# Editing a minibinder against a fibronectin/fibrinogen-binding protein

The target is a fibronectin/fibrinogen-binding protein from Bacilli, or possibly one domain of it.

Target sequence: MISQGYVKKQKSKKQKKEKPSKPEAFLSSEGDTILVGRNNLQNDQLTLKTAKKTDYWLHAKDIPGSHVIIKNPDPSEKTLFEAALLAAYYSKFRLSAQVPVDYVQVKHVHKPNGAKPGYVIYENQKTLYVTPDEEAIQQLKQT

Starting binder: SELKNGRQPYPAGVVEARSYAELQRRLRRVARRRLRAQFGRPPLEPGMEVVSPRRLIVNFFFEHRGKHYAIVFRLRRDGNRFDYEAALYRVVN

Backbone model:
């Protein structure tokens, strides 16, 4: 299975050892930093340790995908939309139209005791529907 | 076709237990009853957090049809009596 937060080639006989890489960073059209976890360990660290409780968390609804953090306690609708595009693009529904993406402040996101890294529950979310658009996402990349 | 907004409340209740191990066993039985109609009897992985002497969280993880869930009990303790609220959550990764 390919999770959107995890891009893993898989079938060679043995994976090379890799240090945990940093989450991918994007810049919204309005200058907000958006961070995207690319595997379960990055998602876990990003959401539970790096993000402030007042930051915003986004994730594709009910499917595996990246955790997305907006480092702004009051993001605009446009920044929310751009972050939602990233959450949908880095999810199992990357090729689908009208992907539902939940968003909520990080303070409402929790890792239940005993959960694996990157596994969370949340509540109080709102939902945006977006169609992943690779061209729009290219405009958000910092490098 | 899933939990509405990833969450489903379950009835509140009371359990009595003389130890944390007994508490977890009793709550596992409650969890099995609550989950039966919708999920059958999946294997349940327990978790527990003691928030304070009077407040605890007990949860059980399970999988169903490739999706991950947690039933979460939030408890308030008075001696050997634990009042709880319960809800089922979809767990995402």
């Amino acid at each position: 299975m390919i999770s959107q937060g995890y891009v893993k080639k898989q079938k060679s006989k043995k994976q090379k050892k890799e240090k945990p890489s940093k989450p991918e960073a994007f810049l919204s059209s309005e200058g907000d930093t958006i961070l995207v976890g690319r595997n379960n360990l990055q998602n876990d660290q990003l959401t539970l340790k790096t993000a402030k409780k007042t930051d915003y968390w986004l994730h594709a609804k009910d499917i595996p995908g990246s955790h997305v953090i907006i480092k702004n306690p009051d993001p605009s609708e446009k920044t929310l939309f751009e972050a939602a595009l990233l959450a949908a693009y880095y999810s199992k529904f990357r090729l689908s139209a009208q992907v539902p993406v939940d968003y909520v402040q990080v303070k409402h996101v929790h890792k239940p005791n005993g959960a694996k890294p990157g596994y969370v529950i949340y509540e109080n979310q709102k939902t945006l529907y977006v169609t992943p658009d690779e061209e729009a996402i290219q405009q958000l990349k910092q490098t | 076709s899933e939990l509405k907004n990833g969450r489903q409340p379950y009835p509140a209740g009371v359990v009595e237990a003389r130890s944390y191990a007994e508490l977890q066993r009793r709550l596992r039985r409650v969890a099995r009853r609550r989950l039966r109609a919708q999920f059958g009897r999946p294997p349940l992985e327990p978790g527990m957090e003691v928030v304070s002497p009077r407040r605890l969280i007990v949860n059980f993880f399970f999988e169903h049809r490739g999706k991950h869930y947690a039933i979460v009990f939030r408890l308030r303790r008075d001696g050997n009596r634990f009042d709880y609220e319960a809800a089922l959550y979809r767990v995402v990764n």

All structures and effects on binding described here come from computational prediction, and none has been measured.

## 1. N59T

With the starting binder as the reference, what happens when Asn59 in its fourth strand becomes threonine?

The edit is predicted to be tolerated, and the reference stays as it is. Asn59 hydrogen-bonds to the backbone of target Asn113, whereas the shorter, branched threonine rests against target Pro112. Elsewhere, the backbone of binder Met48 gains a hydrogen bond to target Asn113, and binder Val91 loses its packing against target Ile121. These gains and losses may roughly cancel.

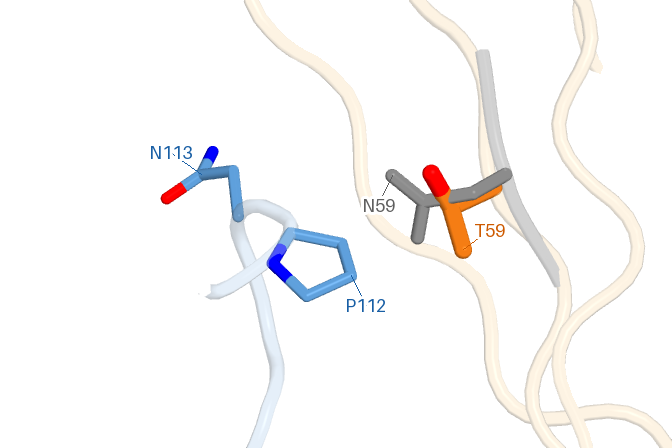
N59T beside target Pro112 and Asn113, with the old side chain in gray, the new one in orange and target residues in blue. In every panel, a dashed line is a polar contact in that particular model; the text counts only contacts that most of the models share.

## 2. V91Y

How does the binder fare with tyrosine in place of Val91, in its C-terminal loop?

The modelled interaction gets much weaker, so the edit is dropped. Val91 lies against target Tyr119 and Ile121. The variant cannot be placed reliably on the target, which leaves no new contacts to compare. A plausible reading is that a large aromatic ring does not fit where the compact valine sits.

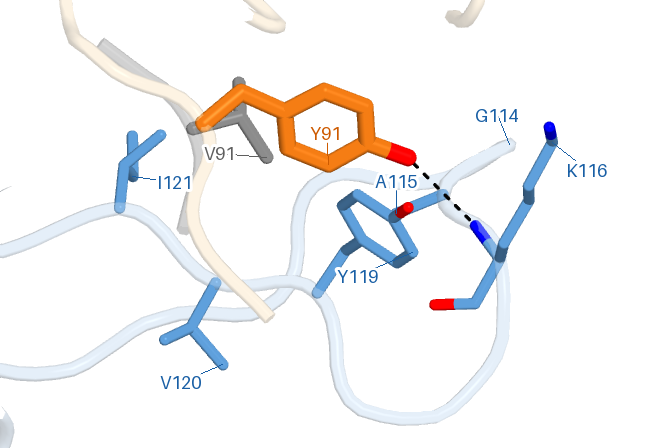
V91Y with nearby target residues, including Tyr119, Val120 and Ile121.

## 3. V91I and N93L

What if binder Val91 becomes isoleucine while the terminal Asn93 becomes leucine?

The pair is predicted to be severely damaging, and neither edit is kept. In the reference, Val91 touches target Tyr119 and Ile121. Asn93 uses its backbone to hydrogen-bond with target His59 and Gly65, and it both packs against and hydrogen-bonds to target Tyr119. The variant has no dependable bound arrangement. Extra bulk at 91 or lost polarity at 93 could be responsible, but the two cannot be separated here.

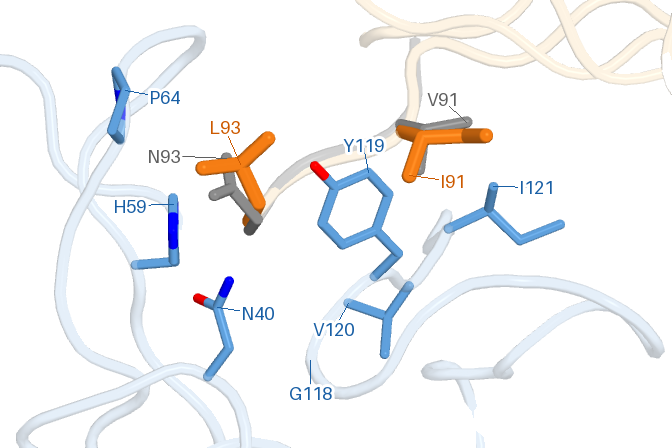
V91I and N93L among target residues including His59, Pro64, Tyr119 and Ile121.

## 4. Y89A

What follows when alanine replaces Tyr89 in the binder's sixth strand?

This edit is predicted to destabilize the complex greatly, and Tyr89 is retained. The tyrosine leans on target Ile121 and hydrogen-bonds to target Glu123. Alanine still reaches Ile121, but its methyl group offers little surface and no hydrogen-bond donor. The ring, the hydroxyl or both therefore seem to matter.

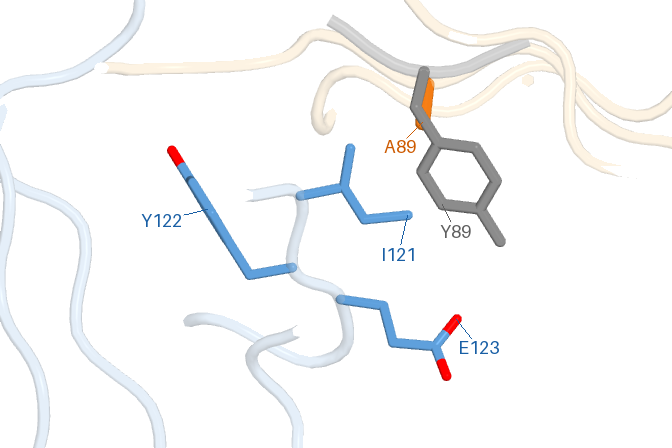
Y89A next to target Ile121, Tyr122 and Glu123.

## 5. Y89R

How does arginine compare with tyrosine at the same binder position?

It is predicted to weaken binding sharply and is not adopted. Arg89 keeps the contact with target Ile121, hydrogen-bonds to the backbone of target Tyr122 and forms a salt bridge with target Glu123. However, binder Arg7 loses its own salt bridge to that glutamate. The two arginines may be competing for one carboxylate, and a flexible chain may be a poor substitute for a rigid ring.

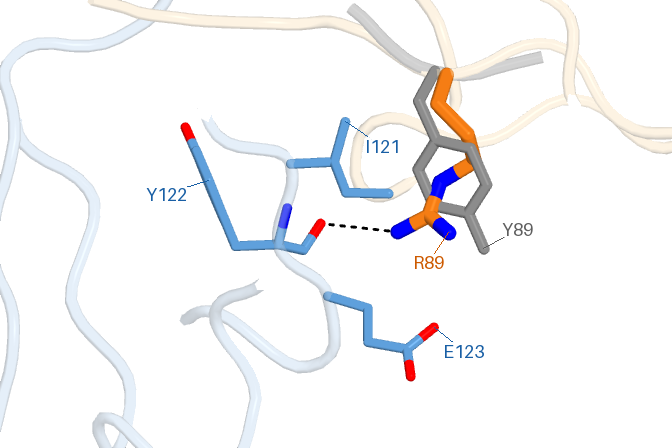
Y89R with target Ile121, Tyr122 and Glu123.

## 6. E45R

What is the effect of turning Glu45, in the binder's third strand, into arginine?

The edit is predicted to strengthen binding, and this variant becomes the reference. Glu45 has no lasting contact with the target, while Arg45 hydrogen-bonds to the backbone of target Gly114. Arginine is long and can donate hydrogen bonds to a backbone carbonyl, which a charged glutamate side chain cannot do. That new link probably accounts for the gain.

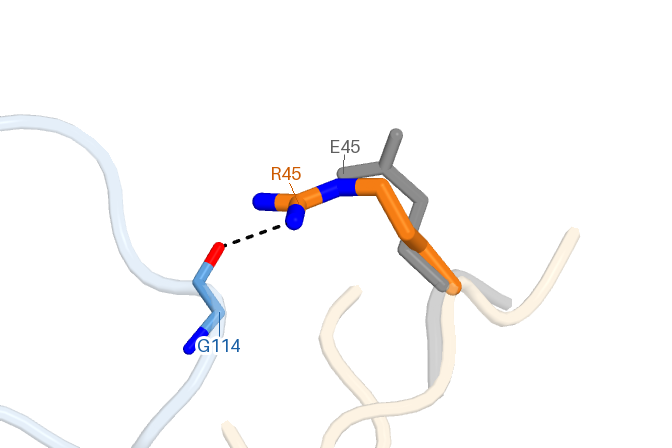
E45R beside target Gly114.

## 7. M48I and L88V

What comes of pairing isoleucine for Met48, in the binder's third strand, with valine for Leu88, in its sixth?

Together they are predicted to be advantageous, and both join E45R in the reference. Met48 only grazes target Asn113, whereas Ile48 makes a backbone hydrogen bond to it. Binder Glu49 also gains a hydrogen bond to target His110. Position 88 makes no persistent target contact before or after.

Both new residues are beta-branched, a shape that suits strands, so they may steady the binder's sheet. Neither can be given the credit alone.

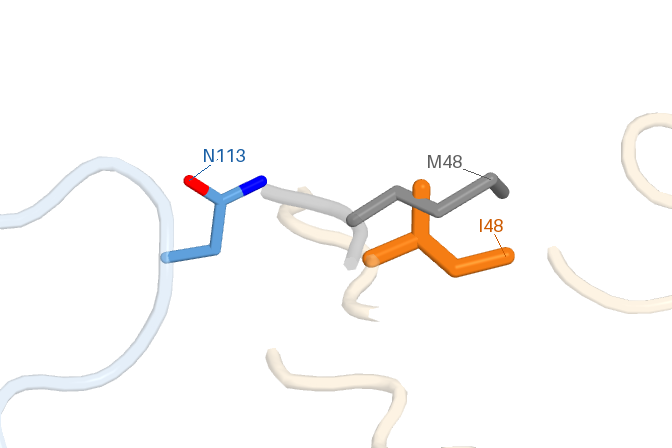
M48I next to target Asn113.

## 8. V51L

Does leucine in place of Val51, also in the binder's third strand, change the prediction?

The modelled interaction is essentially unchanged, and the reference keeps Val51. Neither side chain engages the target consistently. A hydrogen bond appears between binder Asn5 and target Lys61, but it brings no evident benefit.

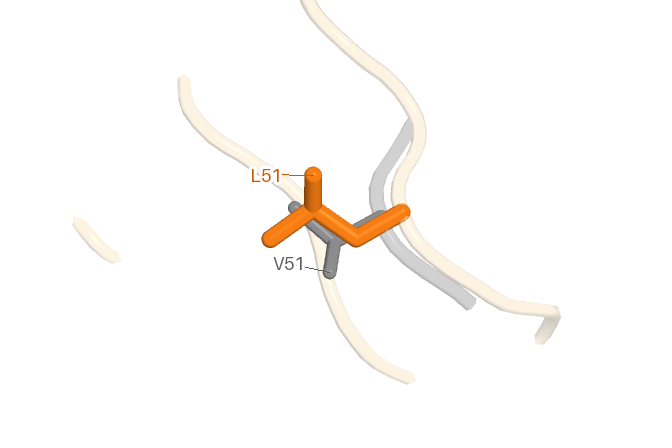
V51L, with no target residue near enough to be drawn.

## 9. L27A

What happens when Leu27 in the binder's helix becomes alanine?

The edit is predicted to destabilize the complex and is set aside. Neither residue is in regular contact with the target. Elsewhere, binder Arg90 gains packing and a salt bridge with target Asp62, while binder Glu49 loses its hydrogen bond to target His110. These shifts do not clearly explain the result. The leucine may instead help support the binder's own fold.

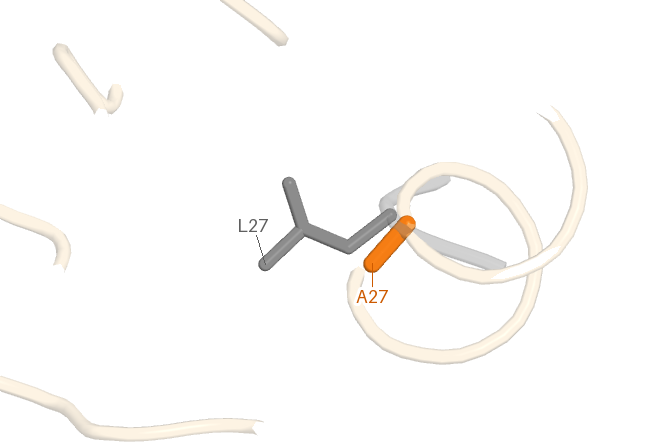
L27A, with no target residue close enough to appear.

## 10. E49Y and N93Q

How does the binder respond to tyrosine at Glu49 in its third strand, combined with glutamine at the terminal Asn93?

The modelled interaction gets far weaker, and both edits are discarded. Position 49 exchanges its hydrogen bond to target His110 for packing against target Asn113. Gln93 preserves the asparagine's contacts with target His59, Gly65 and Tyr119 and also touches Pro64. Binder Val92 gains packing against target Val120.

Little in these contacts accounts for so large a loss, and the blame cannot be assigned to either edit. Added contacts evidently do not guarantee a better predicted fit.

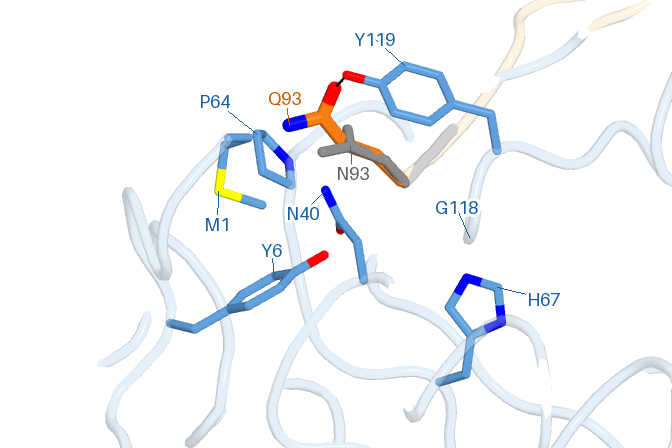
N93Q among target residues including Asn40, Pro64, His67 and Tyr119.

## 11. I57H

What does histidine do in place of Ile57, in the binder's fourth strand?

It is predicted to be highly damaging, so Ile57 stays. The isoleucine only brushes target His110, and the histidine makes no sustained target contact. Binder Glu49 gives up its hydrogen bond to His110 and settles against target Asn113. With so little direct contact at stake, the cause may be indirect: a polar ring could disturb a sheet that a hydrophobic, beta-branched residue supports.

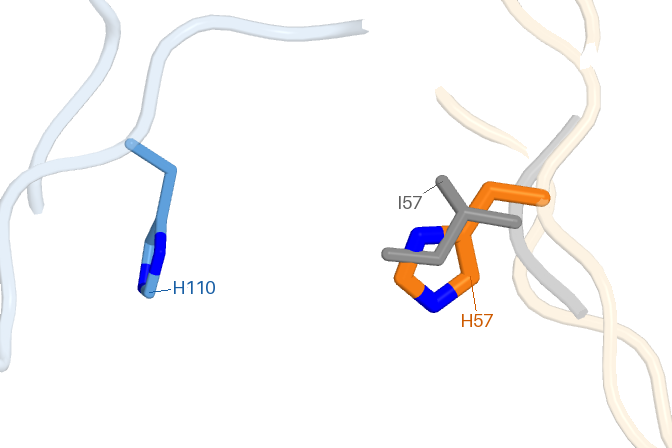
I57H near target His110.

## 12. Y89L

How does leucine perform in place of binder Tyr89?

The edit is predicted to weaken binding greatly and is not carried forward. In the current reference, Tyr89 packs against target Ile121 and Glu123 and hydrogen-bonds to the latter. Leucine keeps the packing but cannot make the bond. Binder Glu49 also loses its bond to target His110, and binder Phe61 its contact with target Asn113.

Alanine, arginine and leucine all fall well short here, which suggests that the site favors tyrosine's combination of a flat ring and an uncharged hydrogen-bond donor.

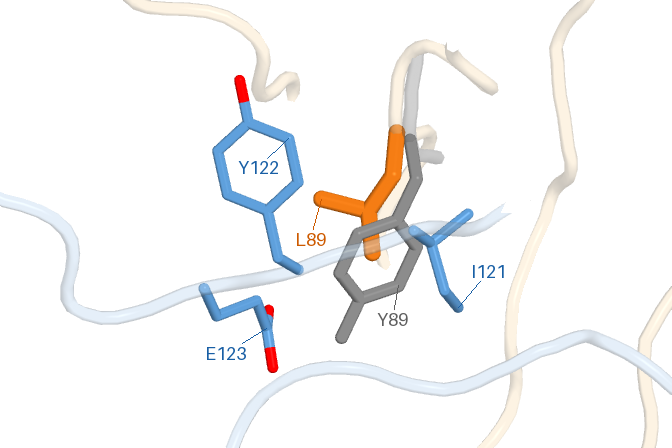
Y89L beside target Ile121, Tyr122 and Glu123.

## 13. E2I and Y89L

What if Y89L is accompanied by isoleucine at Glu2, in the binder's N-terminal loop?

This variant is predicted to destabilize the complex severely, leaving the reference unchanged. Position 2 holds no steady contact with the target in either form. Leu89 again packs against target Ile121 and Glu123 without the tyrosine's hydrogen bond. The same contacts of binder Glu49 and Phe61 disappear, and binder Arg7 stops packing against Glu123. Since Y89L alone gives a large loss, it is the likely cause, and E2I does not rescue it.

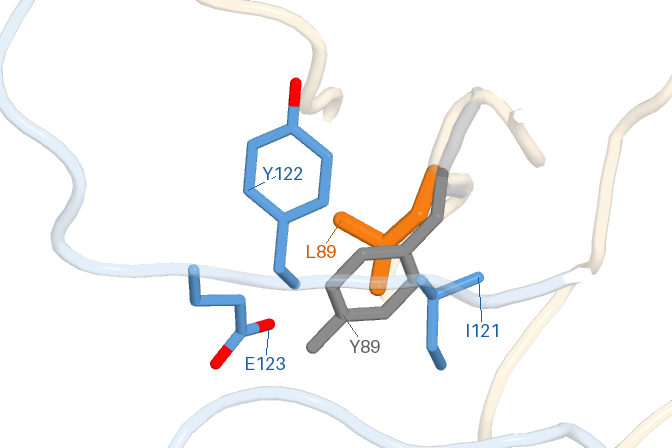
Y89L in the paired variant, with target Ile121, Tyr122 and Glu123.

## 14. I48T and V92M

What results from threonine at Ile48 in the binder's third strand, together with methionine at Val92 in its C-terminal loop?

The combination is predicted to be very damaging, and neither edit is retained. Where Ile48 makes a backbone hydrogen bond to target Asn113, Thr48 bonds to the backbones of both Asn113 and Gly114. Val92 nestles against target Trp57, His59 and Tyr122. Met92 loses Trp57 and reaches target Asp62 and Ile63, while keeping His59, Tyr122 and the backbone bond to target Val120.

Elsewhere, binder Val50 gains contact with target Asn113, and binder Arg90 gains packing and a salt bridge with Asp62. Binder Tyr89, however, lets go of target Glu123, as binder Glu49 does of target His110. The longer methionine may displace the C-terminal segment, although the pairing leaves either edit open to suspicion.

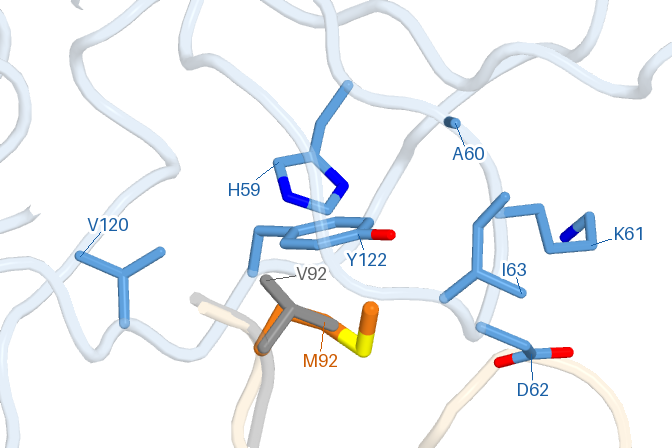
V92M among target residues including His59, Asp62, Ile63, Val120 and Tyr122.

## 15. N93S

What happens with serine in place of the binder's terminal Asn93?

Serine is predicted to be tolerated, with no clear gain, so the reference keeps asparagine. The backbone hydrogen bonds to target His59 and Gly65 survive, as does the packing against target Tyr119. The hydrogen bond to Tyr119 goes, along with the contact between binder Val91 and target Ile121. That bond appears dispensable, and this position may work largely through its backbone.

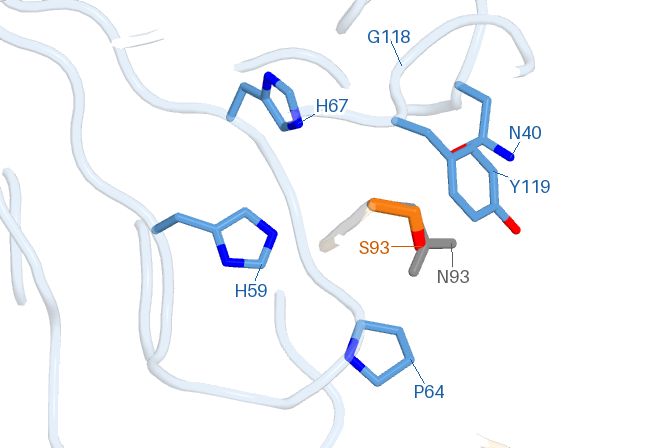
N93S with target residues including His59, Pro64 and Tyr119.

## 16. F61L

How does exchanging Phe61 for leucine, in the binder's fourth strand, affect the complex?

The edit is predicted to stabilize the complex, and it enters the reference. Phe61 lies across target Pro112, Asn113, Gly114 and Ala115, and leucine keeps all of these except Asn113. Binder Ala70 now meets Pro112, and binder Arg90 packs against target Asp62. The smaller hydrophobic side chain may let this target loop sit closer to the binder's sheet.

Binder Glu49 loses its hydrogen bond to target His110 here too, so that loss alone is unlikely to explain the earlier setbacks.

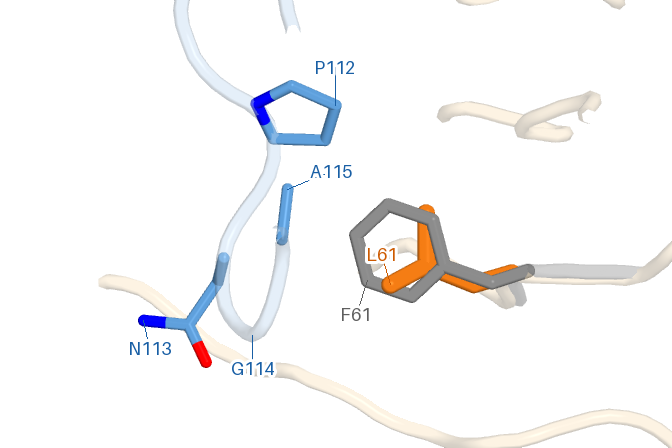
F61L beside target Pro112, Asn113, Gly114 and Ala115.

## 17. R7Q

What is the consequence of replacing Arg7, in the binder's first strand, with glutamine?

The modelled interaction gets weaker, and Arg7 remains. The arginine lies against target Glu123 and forms a salt bridge with it. Glutamine, which is shorter and uncharged, has no lasting target contact. The loss of both reach and charge pairing is the likely explanation.

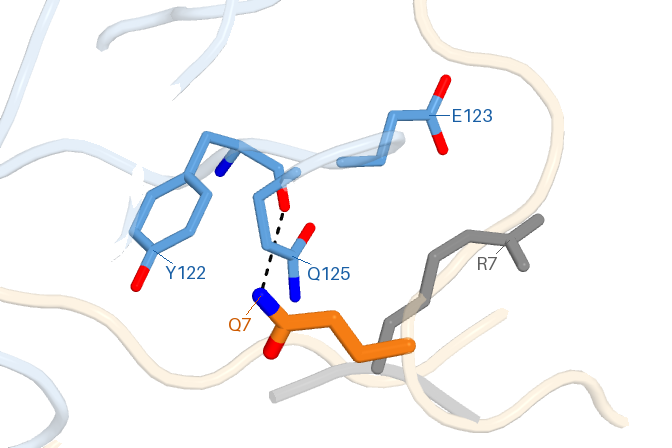
R7Q near target Tyr122, Glu123 and Gln125.

## 18. L61W

How does tryptophan fare in place of binder Leu61?

It is predicted to weaken binding substantially, and the reference keeps leucine. Leu61 rests on target Pro112, Gly114 and Ala115, whereas Trp61 maintains no contact with the target. New packing between binder Val91 and target Val120 does not compensate. Leucine does better than both phenylalanine and tryptophan, which suggests that room beside this target loop is limited.

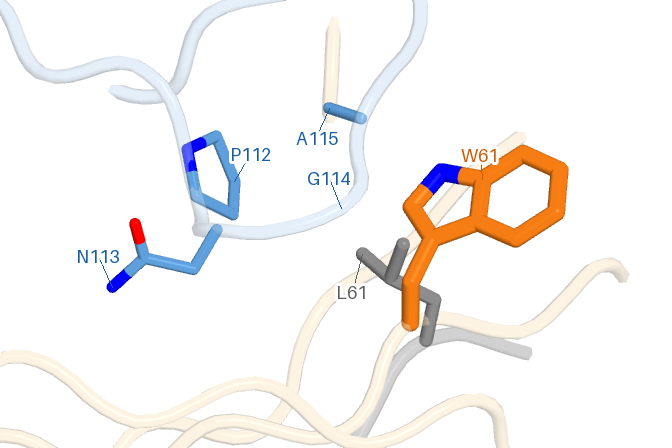
L61W with target Pro112, Asn113, Gly114 and Ala115.

## The resulting design

The best design overall is variant 16, which carries E45R, M48I, F61L and L88V. It is predicted to bind much more strongly than the starting binder, and its interface is modelled with confidence.

Final sequence: SELKNGRQPYPAGVVEARSYAELQRRLRRVARRRLRAQFGRPPLRPGIEVVSPRRLIVNFLFEHRGKHYAIVFRLRRDGNRFDYEAAVYRVVN

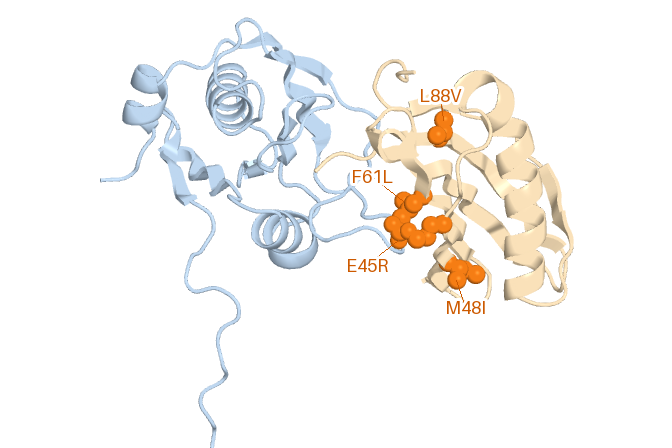
The whole final complex, with the target in pale blue, the binder in pale orange and side chains that differ from the start as orange spheres.

## What this target wants from a binder

The predictions favor a binder whose C-terminal segment fits closely along target Tyr119 to Glu123. Binder position 89 does best with tyrosine, which covers target Ile121 and hydrogen-bonds to Glu123, while binder Arg7 supplies the charge partner for that glutamate. Compact valines suit binder positions 91 and 92, the first against target Tyr119 and Ile121 and the second against target Trp57, His59 and Tyr122. Binder position 93 accepts a small polar residue, asparagine or serine, with its backbone bonded to target His59 and Gly65. Binder Asn5, His68 and Arg90 also touch the target, but their preferences are untested.

At the target loop from Pro112 to Ala115, the predictions favor modest hydrophobic bulk and hydrogen bonds involving the backbone. On the binder, that means leucine at 61, a long donor such as arginine at 45, and asparagine or threonine at 59. Beta-branched Ile48 and Val88 are favored as a pair.

The predictions argue against large aromatic residues at binder positions 61 and 91, and against removing Tyr89 or the charge of Arg7. Longer side chains at 92 and 93 are suspect, though that evidence comes only from paired edits. Binder Leu27 and Ile57 are also best kept, since hydrophobic residues with little or no target contact may still hold the binding surface in shape.